The target is an antitoxin Xre/MbcA/ParS-like toxin-binding domain-containing protein from Roseovarius, and the binder is a 125-residue nanobody. Every structure and binding effect here is a computed estimate, not a measurement.

Target sequence: MQNELEYVALIKLIEHTYHNDAEAISRFLERPHVLLNGRSPRDVMDSGSTGANEVRILLERANAGIAI

Starting design: QVQLVESGGGLVQTGGSLRLSCAASGRTSSISNVGWFRQAPGKEREFVSSIRLSDGSTFYANSVKGRFTISRDNAKNTVYLQMNSLKAEDTAVYYCAAALVSGVSLELMEWIDYWGQGTQVTVSS

The two are predicted to dock like this:
Amino acid sequence: MQNELEYVALIKLIEHTYHNDAEAISRFLERPHVLLNGRSPRDVMDSGSTGANEVRILLERANAGIAI
Amino acid sequence: QVQLVESGGGLVQTGGSLRLSCAASGRTSSISNVGWFRQAPGKEREFVSSIRLSDGSTFYANSVKGRFTISRDNAKNTVYLQMNSLKAEDTAVYYCAAALVSGVSLELMEWIDYWGQGTQVTVSS
């Protein structure tokens, strides 16, 4: 239940961040990120109980302007 | 859903100037950052400059600071790169790039959502 809520919330954040632009969302989800140790956001968010939170933190930090 | 079209490239002598334009169309209200990258033959694409559209903050690679200026015309959905004091090492294809995420650094290409087709800049002596 908690993991499902975090996953659904992440999907909503992704949609909001990218203005429901399906092409941009697809590129984000599939592109390996150095900040995720070379894994794609899709692989991370699907990889276990903390994966959605890792991707959520990435996007929240990016939206807030906190540089890596 | 966004298209970027560069223009203004060409042949110029060292010490000369060029102004590149990047015209955005489509869902342009979704764009948060616009920038320029360049790629010389046999080299990796590298960051040149960017502007954050929310506050107009500008960023430059060290190799172009003081010579290049990025600016925007919000009414025309166009971003410009003024390139002065051009050197042979500035020869490259220049690409416009856009990111939809508001706070990202465009130096990290993983954040870029849209690319233009590129425009050639050639600097000769």
């Amino acid at each position: 239940m908690q993991n499902e809520l975090e996953y659904v919330a992440l999907i909503k954040l992704i949609e909001h961040t990218y203005h429901n632009d399906a092409e941009a969302i697809s590129r984000f989800l599939e592109r390996p990120h150095v900040l995720l140790n070379g894994r794609s956001p899709r692989d991370v968010m699907d990889s276990g109980s903390t994966g959605a939170n890792e991707v959520r933190i990435l996007l929240e930090r990016a939206n807030a302007g906190i540089a890596i | 859903q966004v298209q970027l079209v560069e223009s203004g490239g060409g042949l110029v002598q060292t010490g000369g100037s060029l102004r590149l334009s990047c015209a955005a169309s489509g869902r342009t209200s979704s764009i948060s950052n616009v920038g320029w990258f360049r790629q010389a033959p046999g080299k990796e694409r590298e960051f040149v400059s960017s502007i954050r559209l929310s506050d107009g903050s500008t960023f430059y690679a060290n190799s172009v600071k003081g010579r290049f200026t990025i600016s925007r015309d919000n009414a025309k959905n166009t971003v410009y790169l003024q390139m002065n004091s051009l050197k042979a090492e500035d020869t490259a294809v220049y690409y416009c790039a856009a990111a939809l995420v508001s706070g990202v650094s465009l130096e990290l290409m993983e954040w870029i959502d849209y690319w233009g087709q590129g425009t050639q800049v050639t600097v000769s002596s």

Numbering runs sequentially along each chain, without an antibody scheme. The binder sits on the target mainly through CDR3. Its Leu100, Val101 and Asp113 gather around target Tyr18, its Trp111 lies against target His33, Leu58, Leu59 and Ala62, and its Leu108 and Glu110 meet the target loop from Arg31 to Leu35. In CDR1, binder Arg27 and Ser30 reach target His19. Each trial mutates the working design, the best binder so far.

## Trial 1

What happens to binding with Asn33Ser+Ile112Val?

Prediction: Binding increases greatly, and both mutations enter the working design.

Binder position 33, in CDR1, has no steady target contact either way, and position 112, in CDR3, keeps its backbone hydrogen bond to target Arg31. Binder Ser102 rearranges its bonds to target Asn63, but the contacts do not explain so large a gain, and neither mutation can be credited alone.

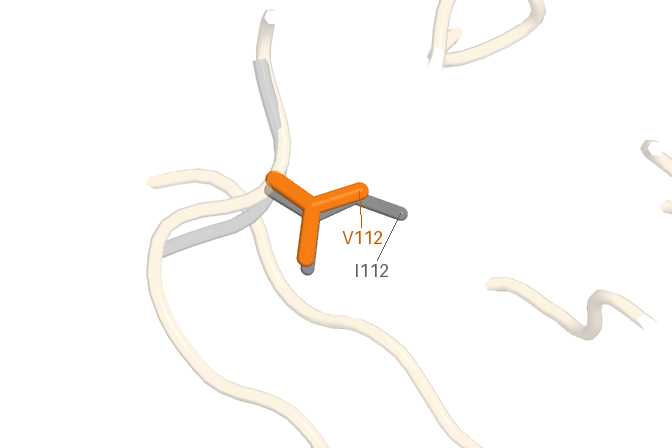
Ile112Val, with no target residue near enough to draw; close-ups show old side chains in gray, new ones in orange and target residues in blue. Each close-up shows one of several predicted models, with close polar atoms joined by dashes; the description keeps to bonds found in a majority of the models.

## Trial 2

Up, down or flat: where does Arg27Thr take binding?

Prediction: Down.

Binder Arg27 hydrogen-bonds to the backbone of target His19, whereas threonine makes no steady contact. It is probably too short to reach from CDR1. Arginine stays.

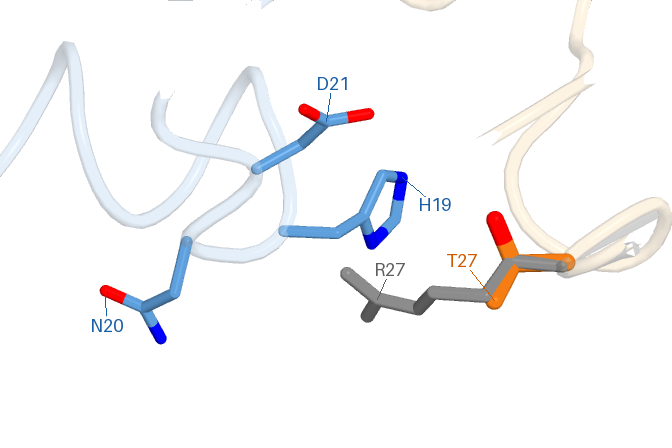
Arg27Thr with target His19, Asn20 and Asp21.

## Trial 3

How does Leu108Phe alter recognition of the target?

Prediction: Recognition worsens.

Binder Leu108 nestles against target Val34, Leu35 and Ile68, and phenylalanine keeps only Ile68. Both are hydrophobic, so shape is the likely issue: a branched side chain seems to fit these aliphatic neighbours better than a flat ring.

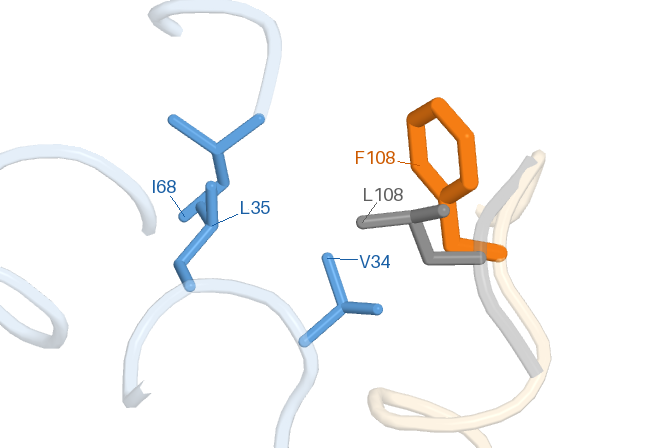
Leu108Phe with target Val34, Leu35 and Ile68.

## Trial 4

Is Asp113Asn likely to gain or lose affinity?

Prediction: It is likely to lose affinity.

Binder Asp113 forms a salt bridge with target Arg31 and a backbone hydrogen bond to target Arg27. Asparagine still rests on target Tyr18 and Ala24, and bonds to the latter's backbone, but loses both arginine contacts. Since the size hardly changes, the missing charge probably matters.

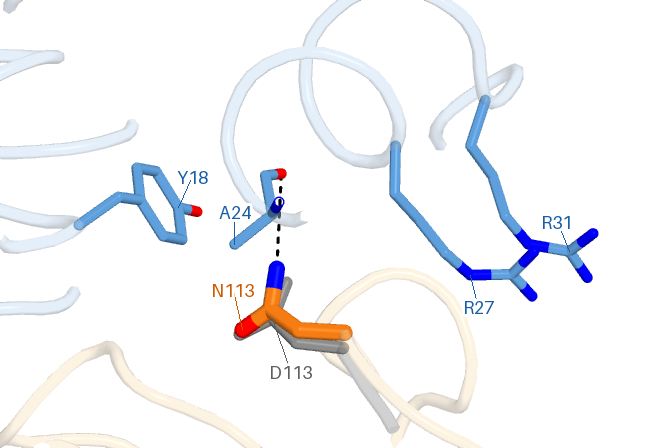
Asp113Asn with target Tyr18, Ala24, Arg27 and Arg31.

## Trial 5

After Val101Leu, how does the binder compare with the working design?

Prediction: It binds far worse.

Binder Val101 fits against Thr17, Tyr18 and Ala62 on the target's helices. With leucine, the binder has no reliable placement. The site may be too snug for an extra carbon and different branching.

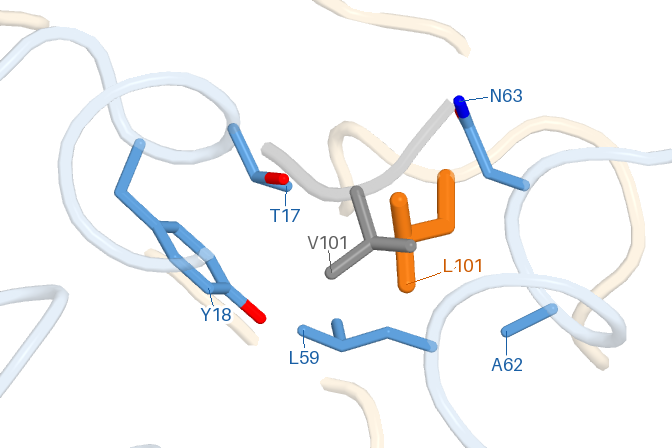
Val101Leu with target Thr17, Tyr18, Leu59, Ala62 and Asn63.

## Trial 6

Is Ser102Gly+Gly103Arg expected to increase affinity?

Prediction: No, a large decrease is expected.

Binder Ser102 bonds to target Asn63 through both backbone and side chain, while binder Gly103 only grazes the target. The variant's binding mode is uncertain. Losing the hydroxyl could be responsible, as could putting a bulky arginine where a flexible glycine sat.

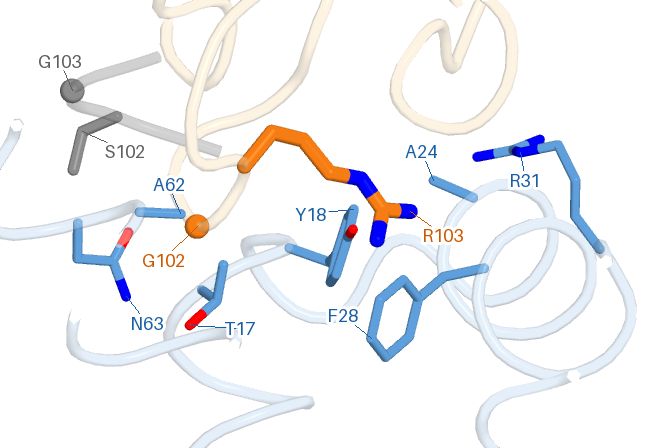
Ser102Gly+Gly103Arg laid onto the earlier design's pose, with target Thr17, Tyr18, Ala24, Phe28, Arg31, Ala62 and Asn63.

## Trial 7

If we introduce Arg27Pro+Ser102Thr, what happens to binding?

Prediction: Binding decreases sharply.

Proline at binder position 27, like threonine earlier, loses the bond to target His19. Binder Thr102 retains a hydroxyl, yet holds target Asn63 only through its own backbone. Two separate polar anchors weaken together, so the blame cannot be divided.

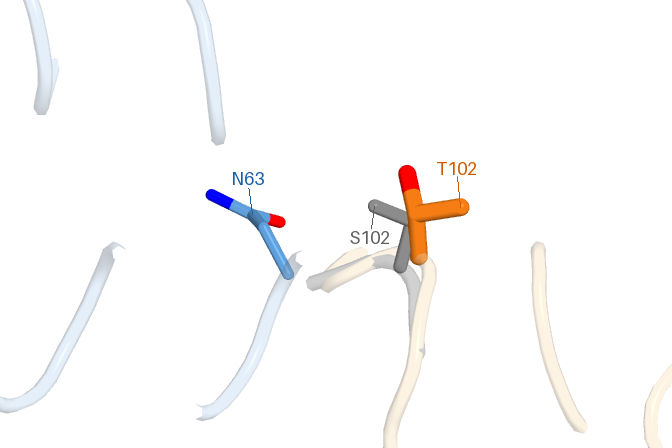
Ser102Thr with target Asn63.

## Trial 8

Does Glu107Asp+Glu110Leu send binding up or down, or leave it flat?

Prediction: Far down.

Binder Glu107 brushes target Ile68, and the shorter aspartate makes no steady contact. Leucine at binder position 110 keeps target His33 but gives up Val34 and the backbone bond to Arg31. A looser hold on this target loop is a plausible cause, though either mutation may contribute.

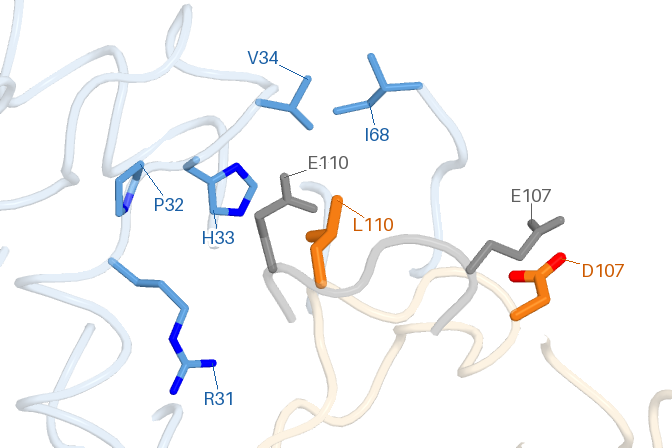
Glu107Asp+Glu110Leu with target Arg31, Pro32, His33, Val34 and Ile68.

## Trial 9

What does Tyr114Trp do to recognition?

Prediction: Recognition worsens.

Binder Tyr114 hydrogen-bonds to target Asp21, while tryptophan only skims target Asp21 and Arg27. Binder Arg27 also loses its bond to target His19. Tyrosine's hydroxyl seems more useful at this charged patch than a larger ring.

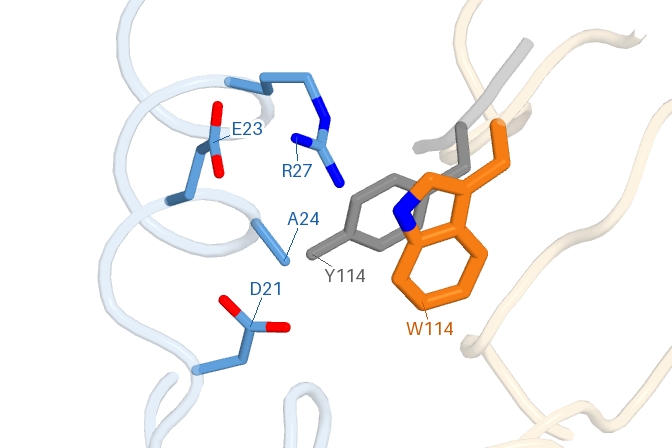
Tyr114Trp with target Asp21, Glu23, Ala24 and Arg27.

## Trial 10

Would you expect Glu110Thr+Trp111Asn to gain or lose affinity?

Prediction: It is likely to lose a great deal.

Binder Glu110 lies along the target loop, and binder Trp111 covers target His33, Leu58, Leu59 and Ala62. The variant finds no convincing position. A small, polar asparagine would cover that mostly hydrophobic patch poorly, although the threonine may share responsibility.

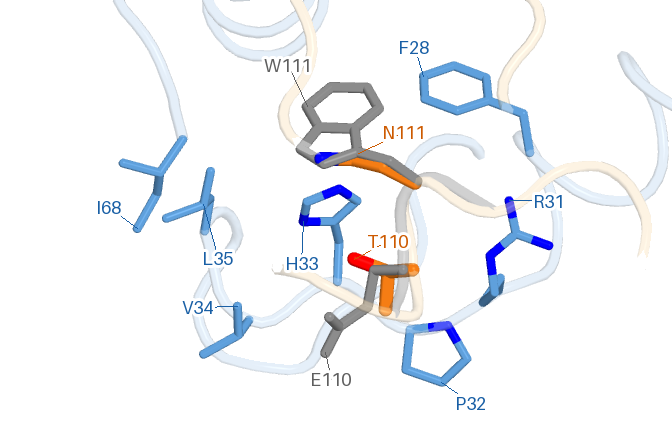
Glu110Thr+Trp111Asn laid onto the earlier design's pose, with target Phe28, Arg31, Pro32, His33, Val34, Leu35 and Ile68.

## Trial 11

How does Leu100Trp measure up against the working design?

Prediction: It binds much worse.

Binder Leu100 tucks against target Tyr18, His19 and Asp21. With tryptophan, the complex cannot be modelled with confidence, perhaps because the rigid double ring needs more room than this site offers.

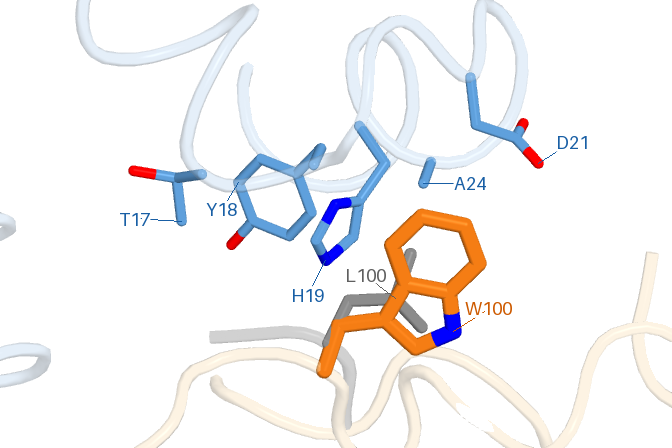
Leu100Trp with target Thr17, Tyr18, His19, Asp21 and Ala24.

## Trial 12

Should Glu110Ser raise affinity?

Prediction: Yes, an increase is expected, and the working design takes the serine.

Like the glutamate, binder Ser110 touches target His33 and makes a backbone bond to target Arg31. It trades packing against target Val34 for a hydrogen bond to that residue's backbone. A short hydroxyl side chain may suit this close approach, though the bond cannot be the whole story: glutamate makes it too in some weaker variants.

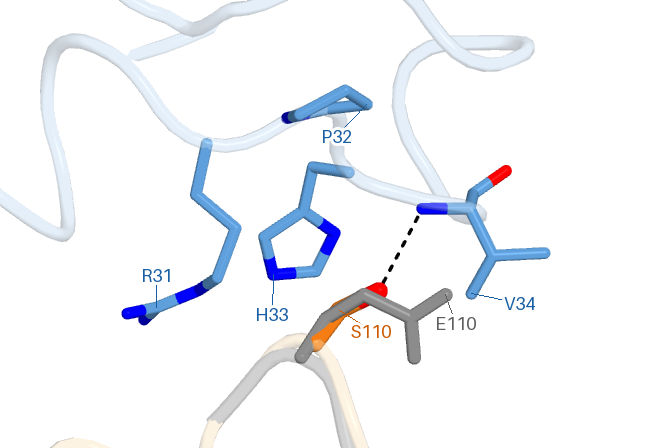
Glu110Ser with target Arg31, Pro32, His33 and Val34.

## Trial 13

And what happens to binding with Ser110Trp?

Prediction: Binding decreases, so serine stays.

Tryptophan spreads over target Phe28, Arg31, Pro32, His33 and Pro41, bonding to the backbone of Pro32 instead of Val34. Meanwhile binder Leu108 comes away from target Val34 and Leu35. The new contacts apparently fail to repay the disturbance next door.

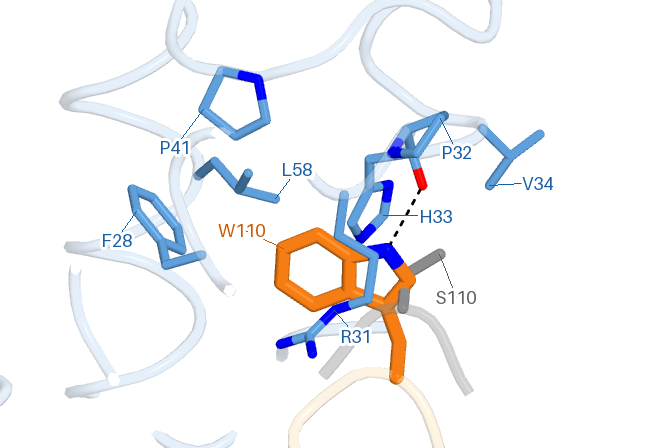
Ser110Trp with target Phe28, Arg31, Pro32, His33, Val34, Pro41 and Leu58.

## Trial 14

Up, down or flat for Leu100Asp?

Prediction: Steeply down.

Aspartate keeps target Tyr18 but loses leucine's contacts with target His19 and Asp21, and a new salt bridge from binder Arg27 to target Asp21 does not compensate. Charge repulsion and lost hydrophobic surface are both plausible. Taken with the tryptophan result, this suggests that position 100 needs a nonpolar side chain of moderate size.

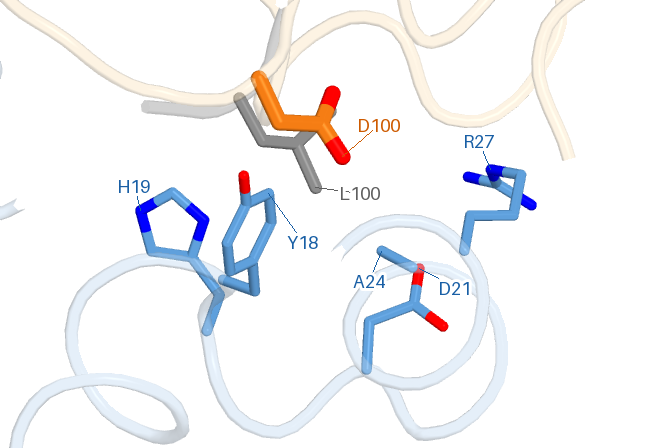
Leu100Asp with target Tyr18, His19, Asp21, Ala24 and Arg27.

## Trial 15

How does recognition respond to Ser105Lys?

Prediction: Recognition worsens greatly.

Binder Ser105 hydrogen-bonds to the backbone of Ile68, the last residue of the target chain. The lysine variant has no well-defined pose. A long, charged side chain probably cannot reproduce that short-range bond.

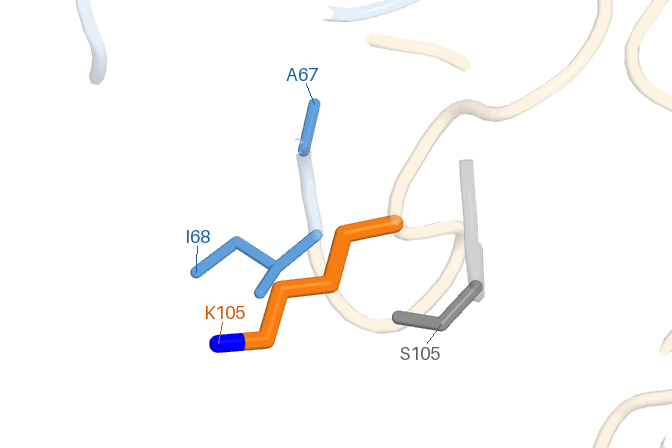
Ser105Lys laid onto the earlier design's pose, with target Ala67 and Ile68.

## Trial 16

Does Trp111Met stand to gain or lose affinity?

Prediction: It is likely to lose heavily.

Methionine is hydrophobic, yet replacing the ring that spans target His33, Leu58, Leu59 and Ala62 leaves the binder's placement in doubt. This time position 111 changes alone, and the result suggests that it needs tryptophan's broad, rigid surface.

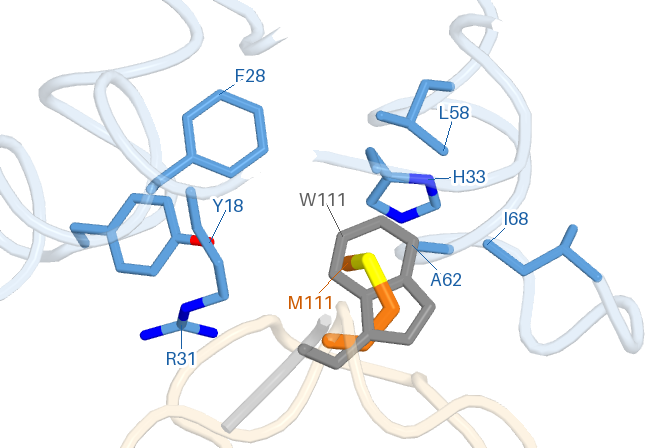
Trp111Met with target Tyr18, Phe28, Arg31, His33, Leu58, Ala62 and Ile68.

## Trial 17

With Ser30Tyr, how does binding compare with the working design?

Prediction: It is far weaker.

Binder Ser30 rests against target His19. Tyrosine might seem a natural partner for histidine, but no dependable binding arrangement emerges. CDR1 may lie too close to the target for so large a ring.

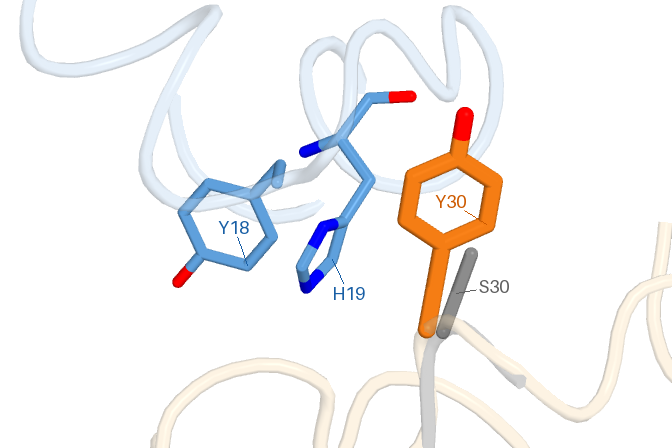
Ser30Tyr laid onto the earlier design's pose, with target Tyr18 and His19.

## Trial 18

Is an increase in affinity expected from Met109Glu?

Prediction: Yes, and the mutation is carried forward.

Neither residue at this CDR3 position steadily touches the target. Binder Leu100 even loses target His19, and binder Leu108 loses target Val34, so contacts do not explain the gain. Glutamate may suit an exposed position or help shape the loop, but that is conjecture.

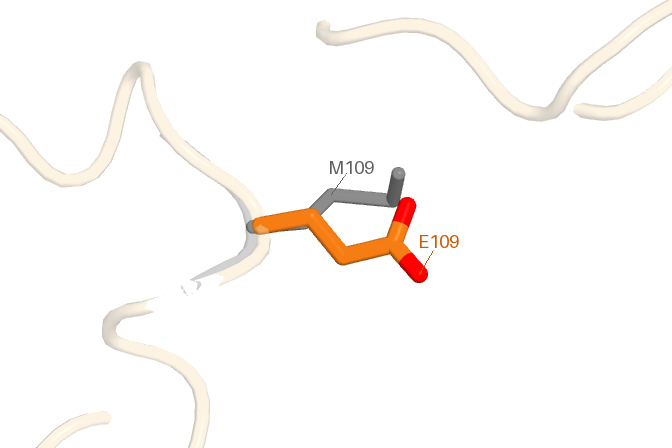
Met109Glu, with no target residue near enough to draw.

## Trial 19

What becomes of binding with Ser30His+Asp113Glu?

Prediction: Binding falls sharply.

Binder His30 still touches target His19. Binder Glu113 forms salt bridges with both target Arg27 and Arg31, but loses target Tyr18 and the backbone bond to target Arg27. Binder Gln1 and Arg27 also lose contacts. Either larger side chain could be shifting the fit, and an extra salt bridge does not rescue it.

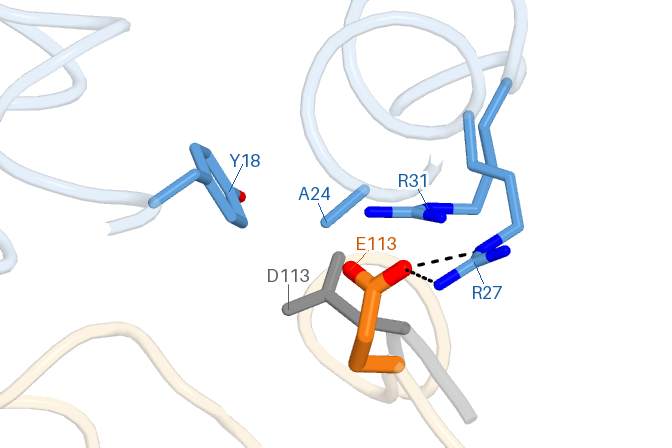
Asp113Glu with target Tyr18, Ala24, Arg27 and Arg31.

## What the target wants

The best design comes from trial 18 and carries Asn33Ser+Met109Glu+Glu110Ser+Ile112Val. It is predicted to bind far better than the starting design, with a confidently modelled interface.

Final design: QVQLVESGGGLVQTGGSLRLSCAASGRTSSISSVGWFRQAPGKEREFVSSIRLSDGSTFYANSVKGRFTISRDNAKNTVYLQMNSLKAEDTAVYYCAAALVSGVSLELESWVDYWGQGTQVTVSS

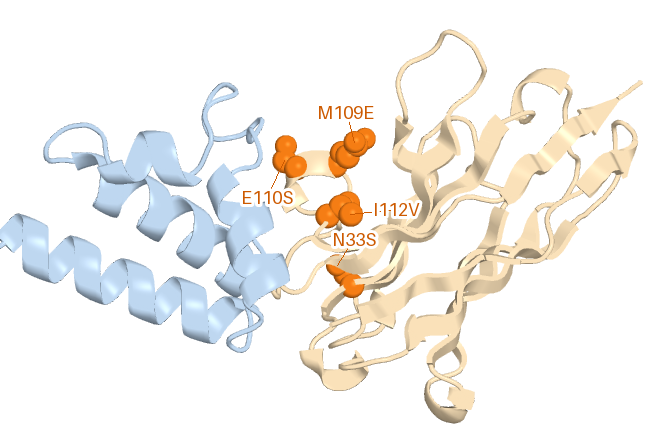
The whole final complex, with the target pale blue, the binder pale orange and side chains that differ from the start as orange spheres.

The predictions favor a closely fitted hydrophobic set in CDR3: Trp111 over target His33, Leu58, Leu59 and Ala62, Leu100 on target Tyr18, Val101 by target Thr17, and Leu108 against target Leu35 and Ile68.

Around these, they favor small, polar binder residues: Ser110 along the target loop, Ser105 at target Ile68, Ser30 beside target His19 and, on evidence from paired mutations only, Ser102 at target Asn63. Binder Asp113 supplies a negative charge for target Arg31, binder Tyr114 a hydroxyl for target Asp21, and binder Arg27 the reach to target His19. Binder Glu109 and the pair Ser33 and Val112 are also favored, for reasons the contacts leave open.

The predictions argue against adding bulk at binder positions 30, 100, 101, 105, 108, 110 and 114, shrinking 27 or 111, charging 100, or neutralising 113. On this surface, a side chain that fits appears to be worth more than one that simply touches more of the target.